Q: The target is a nitroreductase/quinone reductase family protein from an unclassified Streptomyces, possibly a single domain: MTSSIEEIITRFRANGGEVGGPFAGKHILLLHTVGRRSGQPLVNPLLYLTEGEALVVAGVNGGAEHDPQWVADLVAAGRATVELPDRQVVVRPYVLRGGDEYDRLYVRLLEYWSDLRAYSARAPRTIPIIKLERLAPAGCRVA

The starting antibody Fv, numbered sequentially along each chain, is: VH: QVQLVQSGAEVKKPGSSVKVSCKVSGGSIRSYFINWVRQAPGQGLEWMGRIAPFVGIANYAQKFQGRVTITADESTSTAYMELSSLRSEDTAVYYCARNDLPFALDIWGQGTMVTVSS VL: DIQMTQSPSSLSASVGDRVTITCQASQDIYTNLNWYQHKPGKAPNLLISDATSLQTGVPSRFSGSGSGTHFTFTISSLQPEDIATYYCQHLNNRRPATFGQGTKLEIK

Structure prediction before any mutation:
Amino acid sequence: MTSSIEEIITRFRANGGEVGGPFAGKHILLLHTVGRRSGQPLVNPLLYLTEGEALVVAGVNGGAEHDPQWVADLVAAGRATVELPDRQVVVRPYVLRGGDEYDRLYVRLLEYWSDLRAYSARAPRTIPIIKLERLAPAGCRVA
Amino acid sequence: QVQLVQSGAEVKKPGSSVKVSCKVSGGSIRSYFINWVRQAPGQGLEWMGRIAPFVGIANYAQKFQGRVTITADESTSTAYMELSSLRSEDTAVYYCARNDLPFALDIWGQGTMVTVSS
Amino acid sequence: DIQMTQSPSSLSASVGDRVTITCQASQDIYTNLNWYQHKPGKAPNLLISDATSLQTGVPSRFSGSGSGTHFTFTISSLQPEDIATYYCQHLNNRRPATFGQGTKLEIK
């Protein structure tokens, strides 16, 4: 049974980042976005891997026809807060939809999370990969 | 507007237990952690533990592990803290507090005085 | 567990003075540090979250700074209603929450 997004978020927060189920042993972050039309705050649990100081996520949306809403919301805002189990960081998105860097990161994500292959095959689009680069403010601007 | 309303003051004998309630009004308990913090006379604030009511997961400060049980009832929007094997040093004001932000206690209950005396 | 050490334990100052309280964490806690005001007979009141973020309705004379292990709380111009005990506090999803021992602020 697939847990609700609300349950995933609550388990993340209650268990120091561990969600369990199909994500046992996986690294999860909570991406905080604001709906670009509604203005409503949203929290998006995402699998991620680390590359240097960047956090790397994918817009899988279960292999659906369209990107998940958070991709467009994130791009429109130009920044977001990422909630990790032990801290929050402010990030800027870089969206990749092809090319050598995309291919390399796709392979890394696939090795980390093999289900990505099935979702990629189902999706009638290229699954976007988003690099979330930490903004390094002078001392007091980290959210 | 969310408020946390606690049960009334209690006088207890050493060795007994106390159960303090914390009702969330004006909102849902579902997505919040409900934390318990106490202050003994002349002492600082001391975090005891918390519960995530939606998933029923509680975490406890090591000092209280084995003596404290924190529970919640979603149907009544109420969290509970039970402290067993009471001693005189457990005399304190006990607060519940919500964290809506992941890392801060932004709304507090009014406090419940628990007096442990022979 | 993470230990939080506040300095000073108590402080006397005059109305209009600049007041500074420090808090040191035993380990890197990034910006996960909050400041609370606690007056006798009342519940604690969150003033500052995430090291620097002033809560809605909190006067601008209150501020916080720092990251990592060393944090500072400042009242730029002390008012009579600021008499209280102030606490720093660390809380995240992975580690047990901890409060500093508090700083009692009094008027000279």
């Amino acid at each position: 049974m697939t847990s609700s997004i609300e349950e995933i978020i609550t388990r993340f927060r209650a268990n120091g980042g561990e969600v369990g189920g199909p994500f046992a042993g996986k690294h999860i972050l909570l991406l905080h976005t604001v709906g670009r039309r509604s203005g409503q705050p949203l929290v998006n649990p995402l699998l991620y891997l680390t590359e240097g100081e960047a956090l790397v996520v994918a817009g899988v949306n279960g292999g659906a026809e369209h990107d998940p809403q958070w991709v467009a919301d994130l791009v429109a805002a130009g920044r977001a807060t990422v909630e990790l189990p032990d801290r929050q960081v402010v990030v800027r998105p870089y969206v990749l939809r092809g090319g050598d860097e995309y291919d390399r990161l796709y392979v890394r994500l696939l090795e980390y999370w093999s289900d990505l292959r099935a979702y990629s095959a189902r999706a009638p689009r290229t699954i976007p990969i988003i690099k979330l680069e930490r903004l390094a403010p002078a001392g007091c601007r980290v959210a | 507007q969310v408020q946390l309303v606690q049960s009334g003051a209690e006088v207890k004998k050493p060795g007994s237990s106390v159960k303090v309630s914390c009702k969330v009004s004006g909102g849902s308990i579902r997505s919040y952690f409900i934390n318990w913090v106490r202050q003994a006379p002349g002492q600082g604030l001391e975090w005891m533990g918390r519960i995530a009511p939606f998933v029923g997961i509680a975490n406890y400060a090591q000092k209280f592990q084995g003596r404290v049980t924190i529970t919640a009832d979603e149907s009544t929007s109420t969290a509970y803290m039970e402290l067993s094997s009471l001693r005189s040093e457990d005399t304190a004001v006990y607060y519940c507090a919500r964290n809506d932000l992941p890392f801060a206690l932004d709304i507090w209950g009014q406090g419940t005085m628990v007096t442990v005396s022979s | 567990d993470i230990q939080m050490t506040q300095s000073p334990s108590s402080l006397s100052a005059s109305v209009g003075d600049r007041v500074t309280i420090t808090c040191q964490a035993s380990q890197d806690i990034y910006t996960n540090l909050n400041w609370y005001q606690h007056k006798p007979g009342k519940a604690p009141n969150l003033l500052i979250s995430d090291a620097t973020s002033l809560q809605t309705g909190v006067p601008s004379r209150f501020s916080g700074s720092g990251s990592g292990t060393h944090f500072t709380f400042t009242i730029s111009s002390l008012q009579p209603e600021d008499i209280a005990t102030y606490y720093c506090q660390h809380l995240n999803n992975r580690r047990p929450a901890t409060f500093g021992q508090g700083t009692k602020l009094e008027i000279k």

A: All structures and binding effects here are computed, not measured.

Q: What happens with heavy S31N, R50M and P102Y?

A: The mutant is a far poorer predicted binder. In the parent sequence, S31 in CDR-H1 hydrogen-bonds to target E6, R50 in CDR-H2 grazes target R13 and A14, and P102 in CDR-H3 rests against target E83. The mutant has no reliable placement, so the cause cannot be traced.

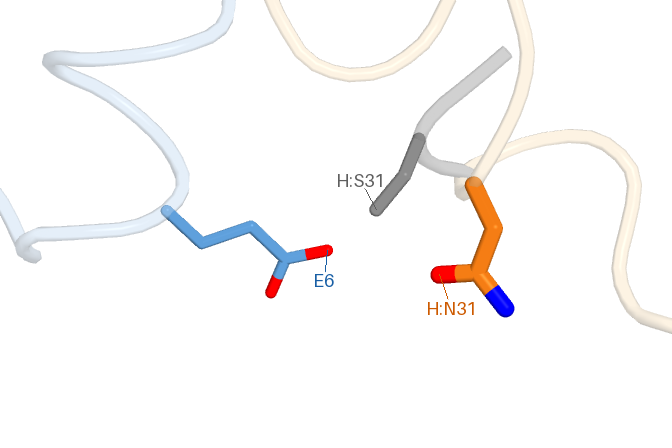
Heavy S31N overlaid on the parent pose near target E6, with the old side chain gray, the new one orange and the target blue. Throughout, dashed lines are the polar contacts of just the one model drawn; some don't hold up in repeat predictions, and the text doesn't count them.

Q: What about heavy F33I?

A: Predicted binding is improved. Both side chains lie against target R13 and A14, so the smaller, branched isoleucine may simply fit this helix better. The gain comes even though heavy F103 leaves target E83 and light N92 loses its hydrogen bond to the target D86 backbone. F33I joins the parent sequence.

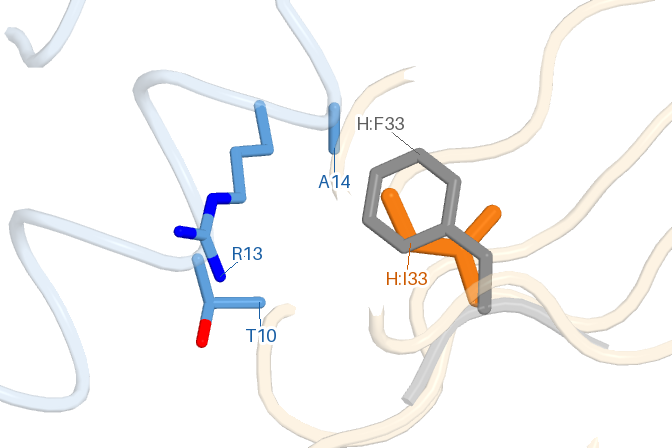
Heavy F33I with target T10, R13 and A14.

Q: And heavy D100S, in CDR-H3?

A: Predicted binding is essentially unchanged. Aspartate only brushes target R13 and serine makes no lasting contact, suggesting that the negative charge contributes little. The parent keeps D100.

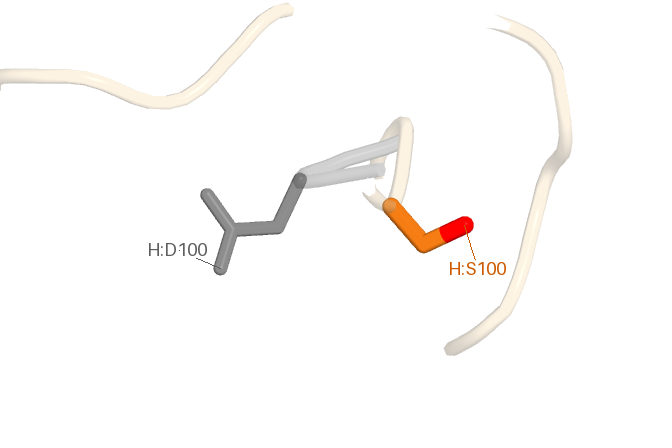
Heavy D100S, with no target residue close enough to show.

Q: How does heavy F103I fare with light D50A and R94K?

A: It is a predicted loss, so the parent stays. The F103 ring covers target P85 through Q88, whereas isoleucine reaches only Q88. Light K94 stays against target G16 and P85 but trades a hydrogen bond to the G16 backbone for one to P85. Light position 50 has no persistent contact either way. Reduced loop coverage is a plausible cause, though not isolated.

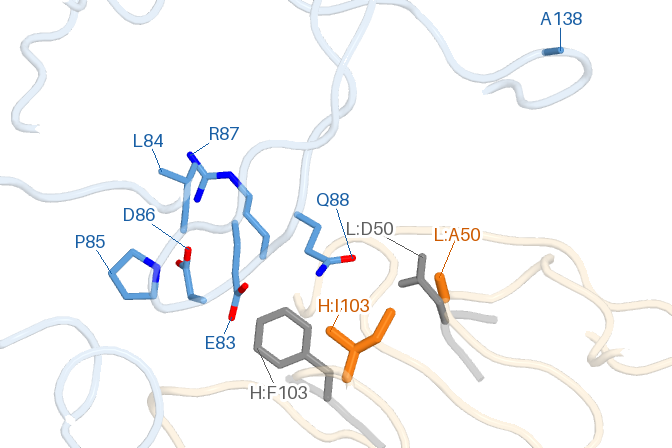
Heavy F103I and light D50A with target E83 through Q88.

Q: What does heavy D100N do?

A: Predicted binding stays about level, and the mutation is not kept. Asparagine preserves aspartate's shape without its charge and loses the faint touch on target R13. As with serine, the acid appears dispensable.

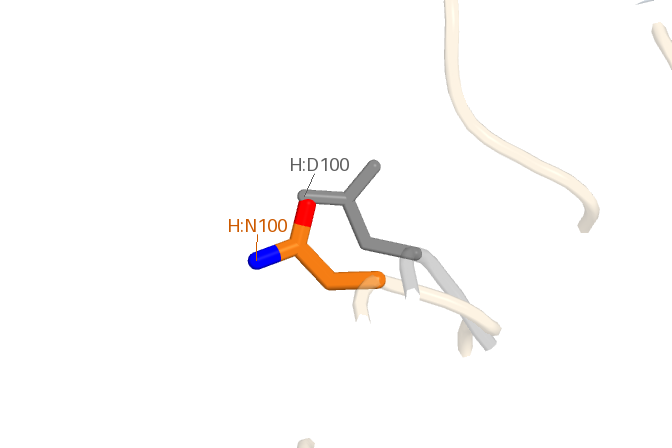
Heavy D100N, with no target residue near enough to draw.

Q: What about heavy V55I and I57K, in CDR-H2?

A: The modelled interaction gets much weaker. V55 lies against target T10 and R11, but isoleucine keeps only R11. Lysine replaces I57's packing against target A14 and N15 with a hydrogen bond to N15. The antibody shifts, and heavy I33 and F54 lose target A14 and E6, respectively. This helix face may prefer close nonpolar contact to a long, charged side chain.

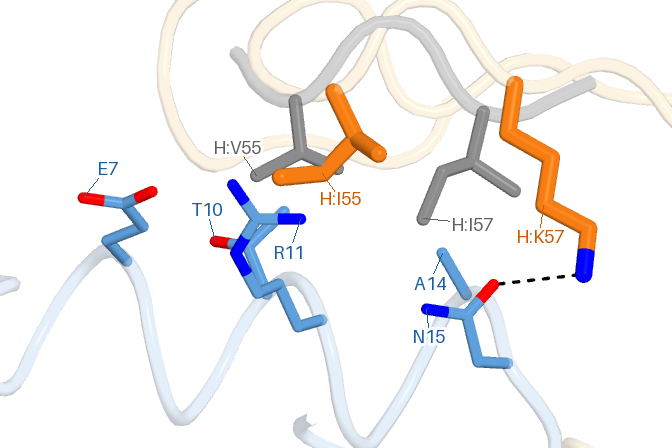
Heavy V55I and I57K with target T10, R11, A14 and N15.

Q: And heavy I57S with light N92T?

A: That is a large predicted loss. Serine hardly reaches target A14 and N15, which isoleucine covers. Light position 92 touches target D86 with either side chain, but neighboring N93 loses its backbone hydrogen bond to target G16. Heavy L101 gains contact with target R13 and H32, apparently without compensating. Either mutation could be responsible.

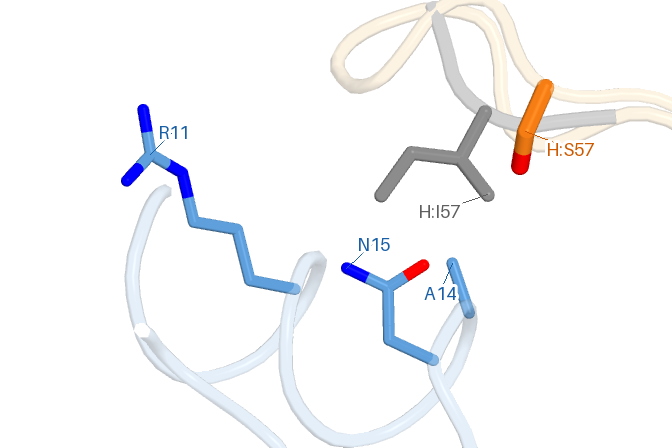
Heavy I57S with target R11, A14 and N15.

Q: What comes of heavy I33D with F103W?

A: The pair is computed to be strongly unfavorable, and the complex has no dependable pose. Aspartate puts a charge where isoleucine meets target R13 and A14, while tryptophan enlarges the ring lying along target P85 through Q88. Burying charge or crowding the loop could each be costly.

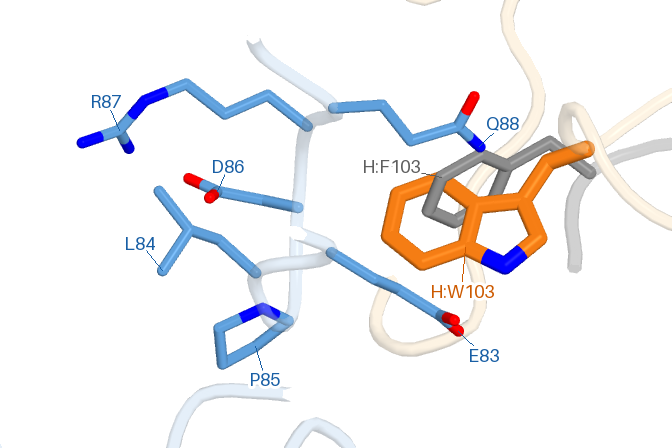
Heavy F103W with target E83 through Q88.

Q: What about heavy V55Y alone?

A: Predicted binding is sharply reduced, with no trustworthy pose. Valine sits against target T10 and R11, where a long aromatic side chain probably lacks room.

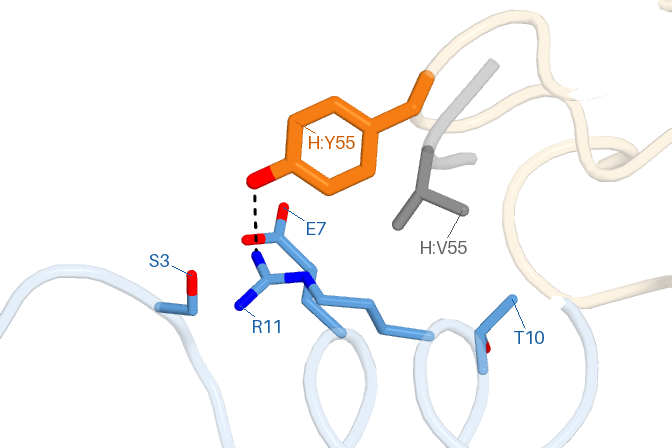
Heavy V55Y with target E7, T10 and R11.

Q: How does light N93T, in CDR-L3, compare?

A: Predicted binding is about the same. Threonine keeps the contacts with target R13 and P85 and the backbone pairing with P85. It loses the pairing with target G16 but adds another hydrogen bond to the P85 backbone, perhaps an even trade. The parent retains N93.

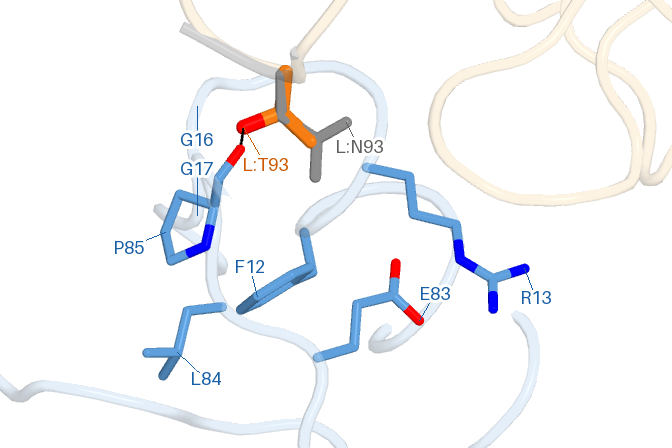
Light N93T with target R13, G16 and P85.

Q: And heavy I33F with I57K?

A: This mutant is a much poorer predicted binder and cannot be placed reliably. It undoes the earlier gain beside target R13 and A14 and puts a charge where I57 meets target A14 and N15. Since F33 docks in the starting design and lysine appears in another large loss, I57K is the likelier cause.

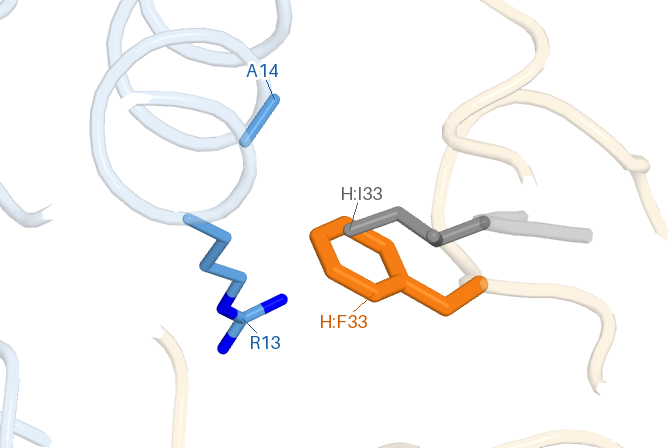
Heavy I33F with target R13 and A14.

Q: What happens with heavy F54T and light Y30S?

A: The modelled interaction gets far weaker. Heavy F54 spreads across target E6, E7 and T10, while threonine only skims the latter two. Light Y30, in CDR-L1, lies against target R87 and hydrogen-bonds to it, while serine has no stable contact. Both substitutions remove broad aromatic surfaces, and their costs cannot be separated.

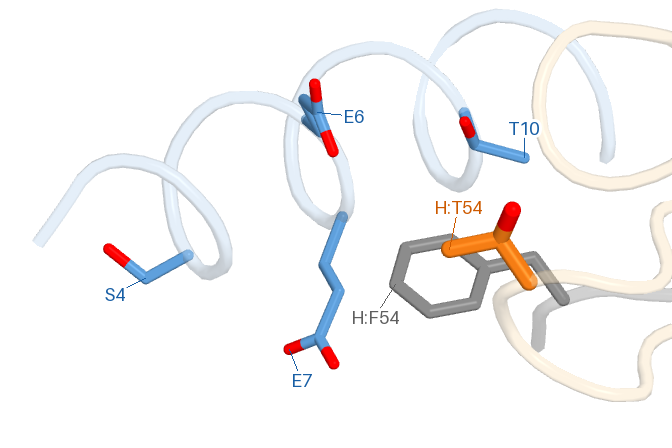
Heavy F54T with target E6, E7 and T10.

Q: What about heavy F103Y?

A: It is computed to be highly unfavorable. Tyrosine hydrogen-bonds to the target L84 backbone and keeps R87 and Q88, but loses P85 and D86. Farther away, heavy R30 and S31 lose contacts with target E6, and heavy I33 leaves target A14. Accommodating the hydroxyl may pull the antibody out of register with the helix.

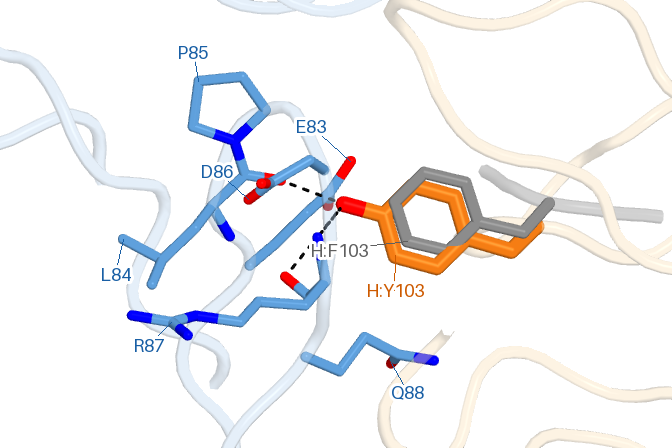
Heavy F103Y with target L84 through Q88.

Q: And heavy N99R with P102V?

A: This is a predicted gain, and both enter the parent sequence. N99 has no regular contact, whereas arginine forms a salt bridge with target E83 and lies against target R13 despite their like charges. Valine gives up proline's contacts with target E83 and Q88. Heavy F103 regains E83 and light N92 its bond to the target D86 backbone, although heavy S31 and light R94 lose hydrogen bonds. The salt bridge may drive the gain, but neither mutation is tested alone.

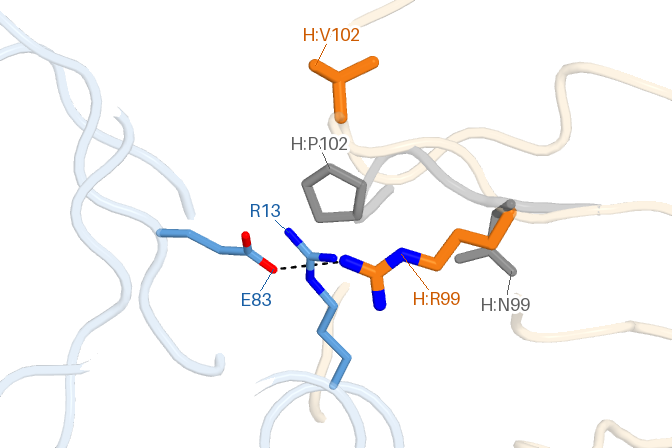
Heavy N99R and P102V with target R13 and E83, the old binder overlaid on the new pose.

Q: What do heavy R50M, D100G and L101N do?

A: Predicted binding is improved, and all three carry forward. Methionine nestles against target A14, replacing arginine's hydrogen bond to that backbone. N101 hydrogen-bonds to target R13, which leucine only grazes, and G100 makes no sustained contact. Heavy S31 recovers its bond to target E6, while heavy R30 loses its salt bridge there and heavy F54 leaves target T10. A nonpolar partner for alanine and a polar one for arginine make chemical sense, though the credit is shared. R50M's presence here suggests it does not by itself explain the first mutant's loss.

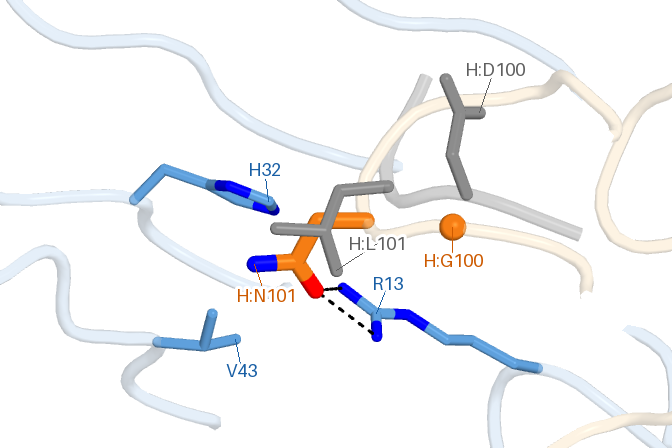
Heavy L101N and D100G with target R13, H32 and V43.

Q: What about heavy I33P and N101L with light N92T?

A: Predicted binding is greatly reduced. Proline loses isoleucine's hold on target R13 and A14, and leucine cannot supply N101's hydrogen bond to R13. Light T92 still touches target D86 but no longer bonds to its backbone. Renewed contacts from heavy R30 to target E6 and heavy F54 to target T10 apparently cannot offset these losses.

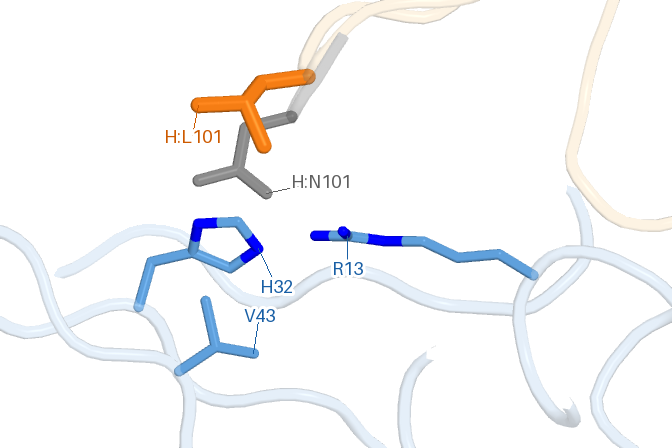
Heavy N101L with target R13, H32 and V43.

Q: Which design comes out best?

A: The one with heavy F33I, R50M, N99R, D100G, L101N and P102V and the original light chain, a far better predicted binder than the start: VH: QVQLVQSGAEVKKPGSSVKVSCKVSGGSIRSYIINWVRQAPGQGLEWMGMIAPFVGIANYAQKFQGRVTITADESTSTAYMELSSLRSEDTAVYYCARRGNVFALDIWGQGTMVTVSS VL: DIQMTQSPSSLSASVGDRVTITCQASQDIYTNLNWYQHKPGKAPNLLISDATSLQTGVPSRFSGSGSGTHFTFTISSLQPEDIATYYCQHLNNRRPATFGQGTKLEIK

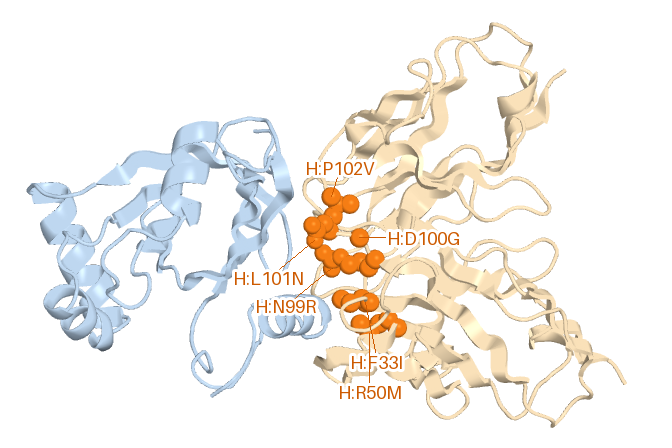
The final complex, with the target pale blue, the binder pale orange and side chains that differ from the start as orange spheres.

Q: What does this target want from a binder?

A: The predictions favor holding two patches together. Along the target helix from E6 to A14, they favor nonpolar heavy-chain side chains of fitting size: I33, M50 and I57 around A14, a compact V55 against T10 and R11, and aromatic F54 over E6 and E7. Heavy S31 adds a hydrogen bond to E6.

At target E83 through R87, they favor heavy F103 and light Y30 against R87, with light N32, N92, N93 and R94 hydrogen-bonding to the loop's backbone. Between the patches, heavy R99 offers a positive charge to target E83, and heavy N101 a polar partner to target R13. Heavy position 100 and light position 93 tolerate some change.

The clearest things to avoid are tyrosines at heavy 55 and 103. Combined mutants also argue, less directly, against lysine or serine at heavy 57, aspartate or proline at heavy 33, threonine at light 92, and shrinking the interface aromatics. A new hydrogen bond is no assurance of a predicted gain when it displaces existing packing.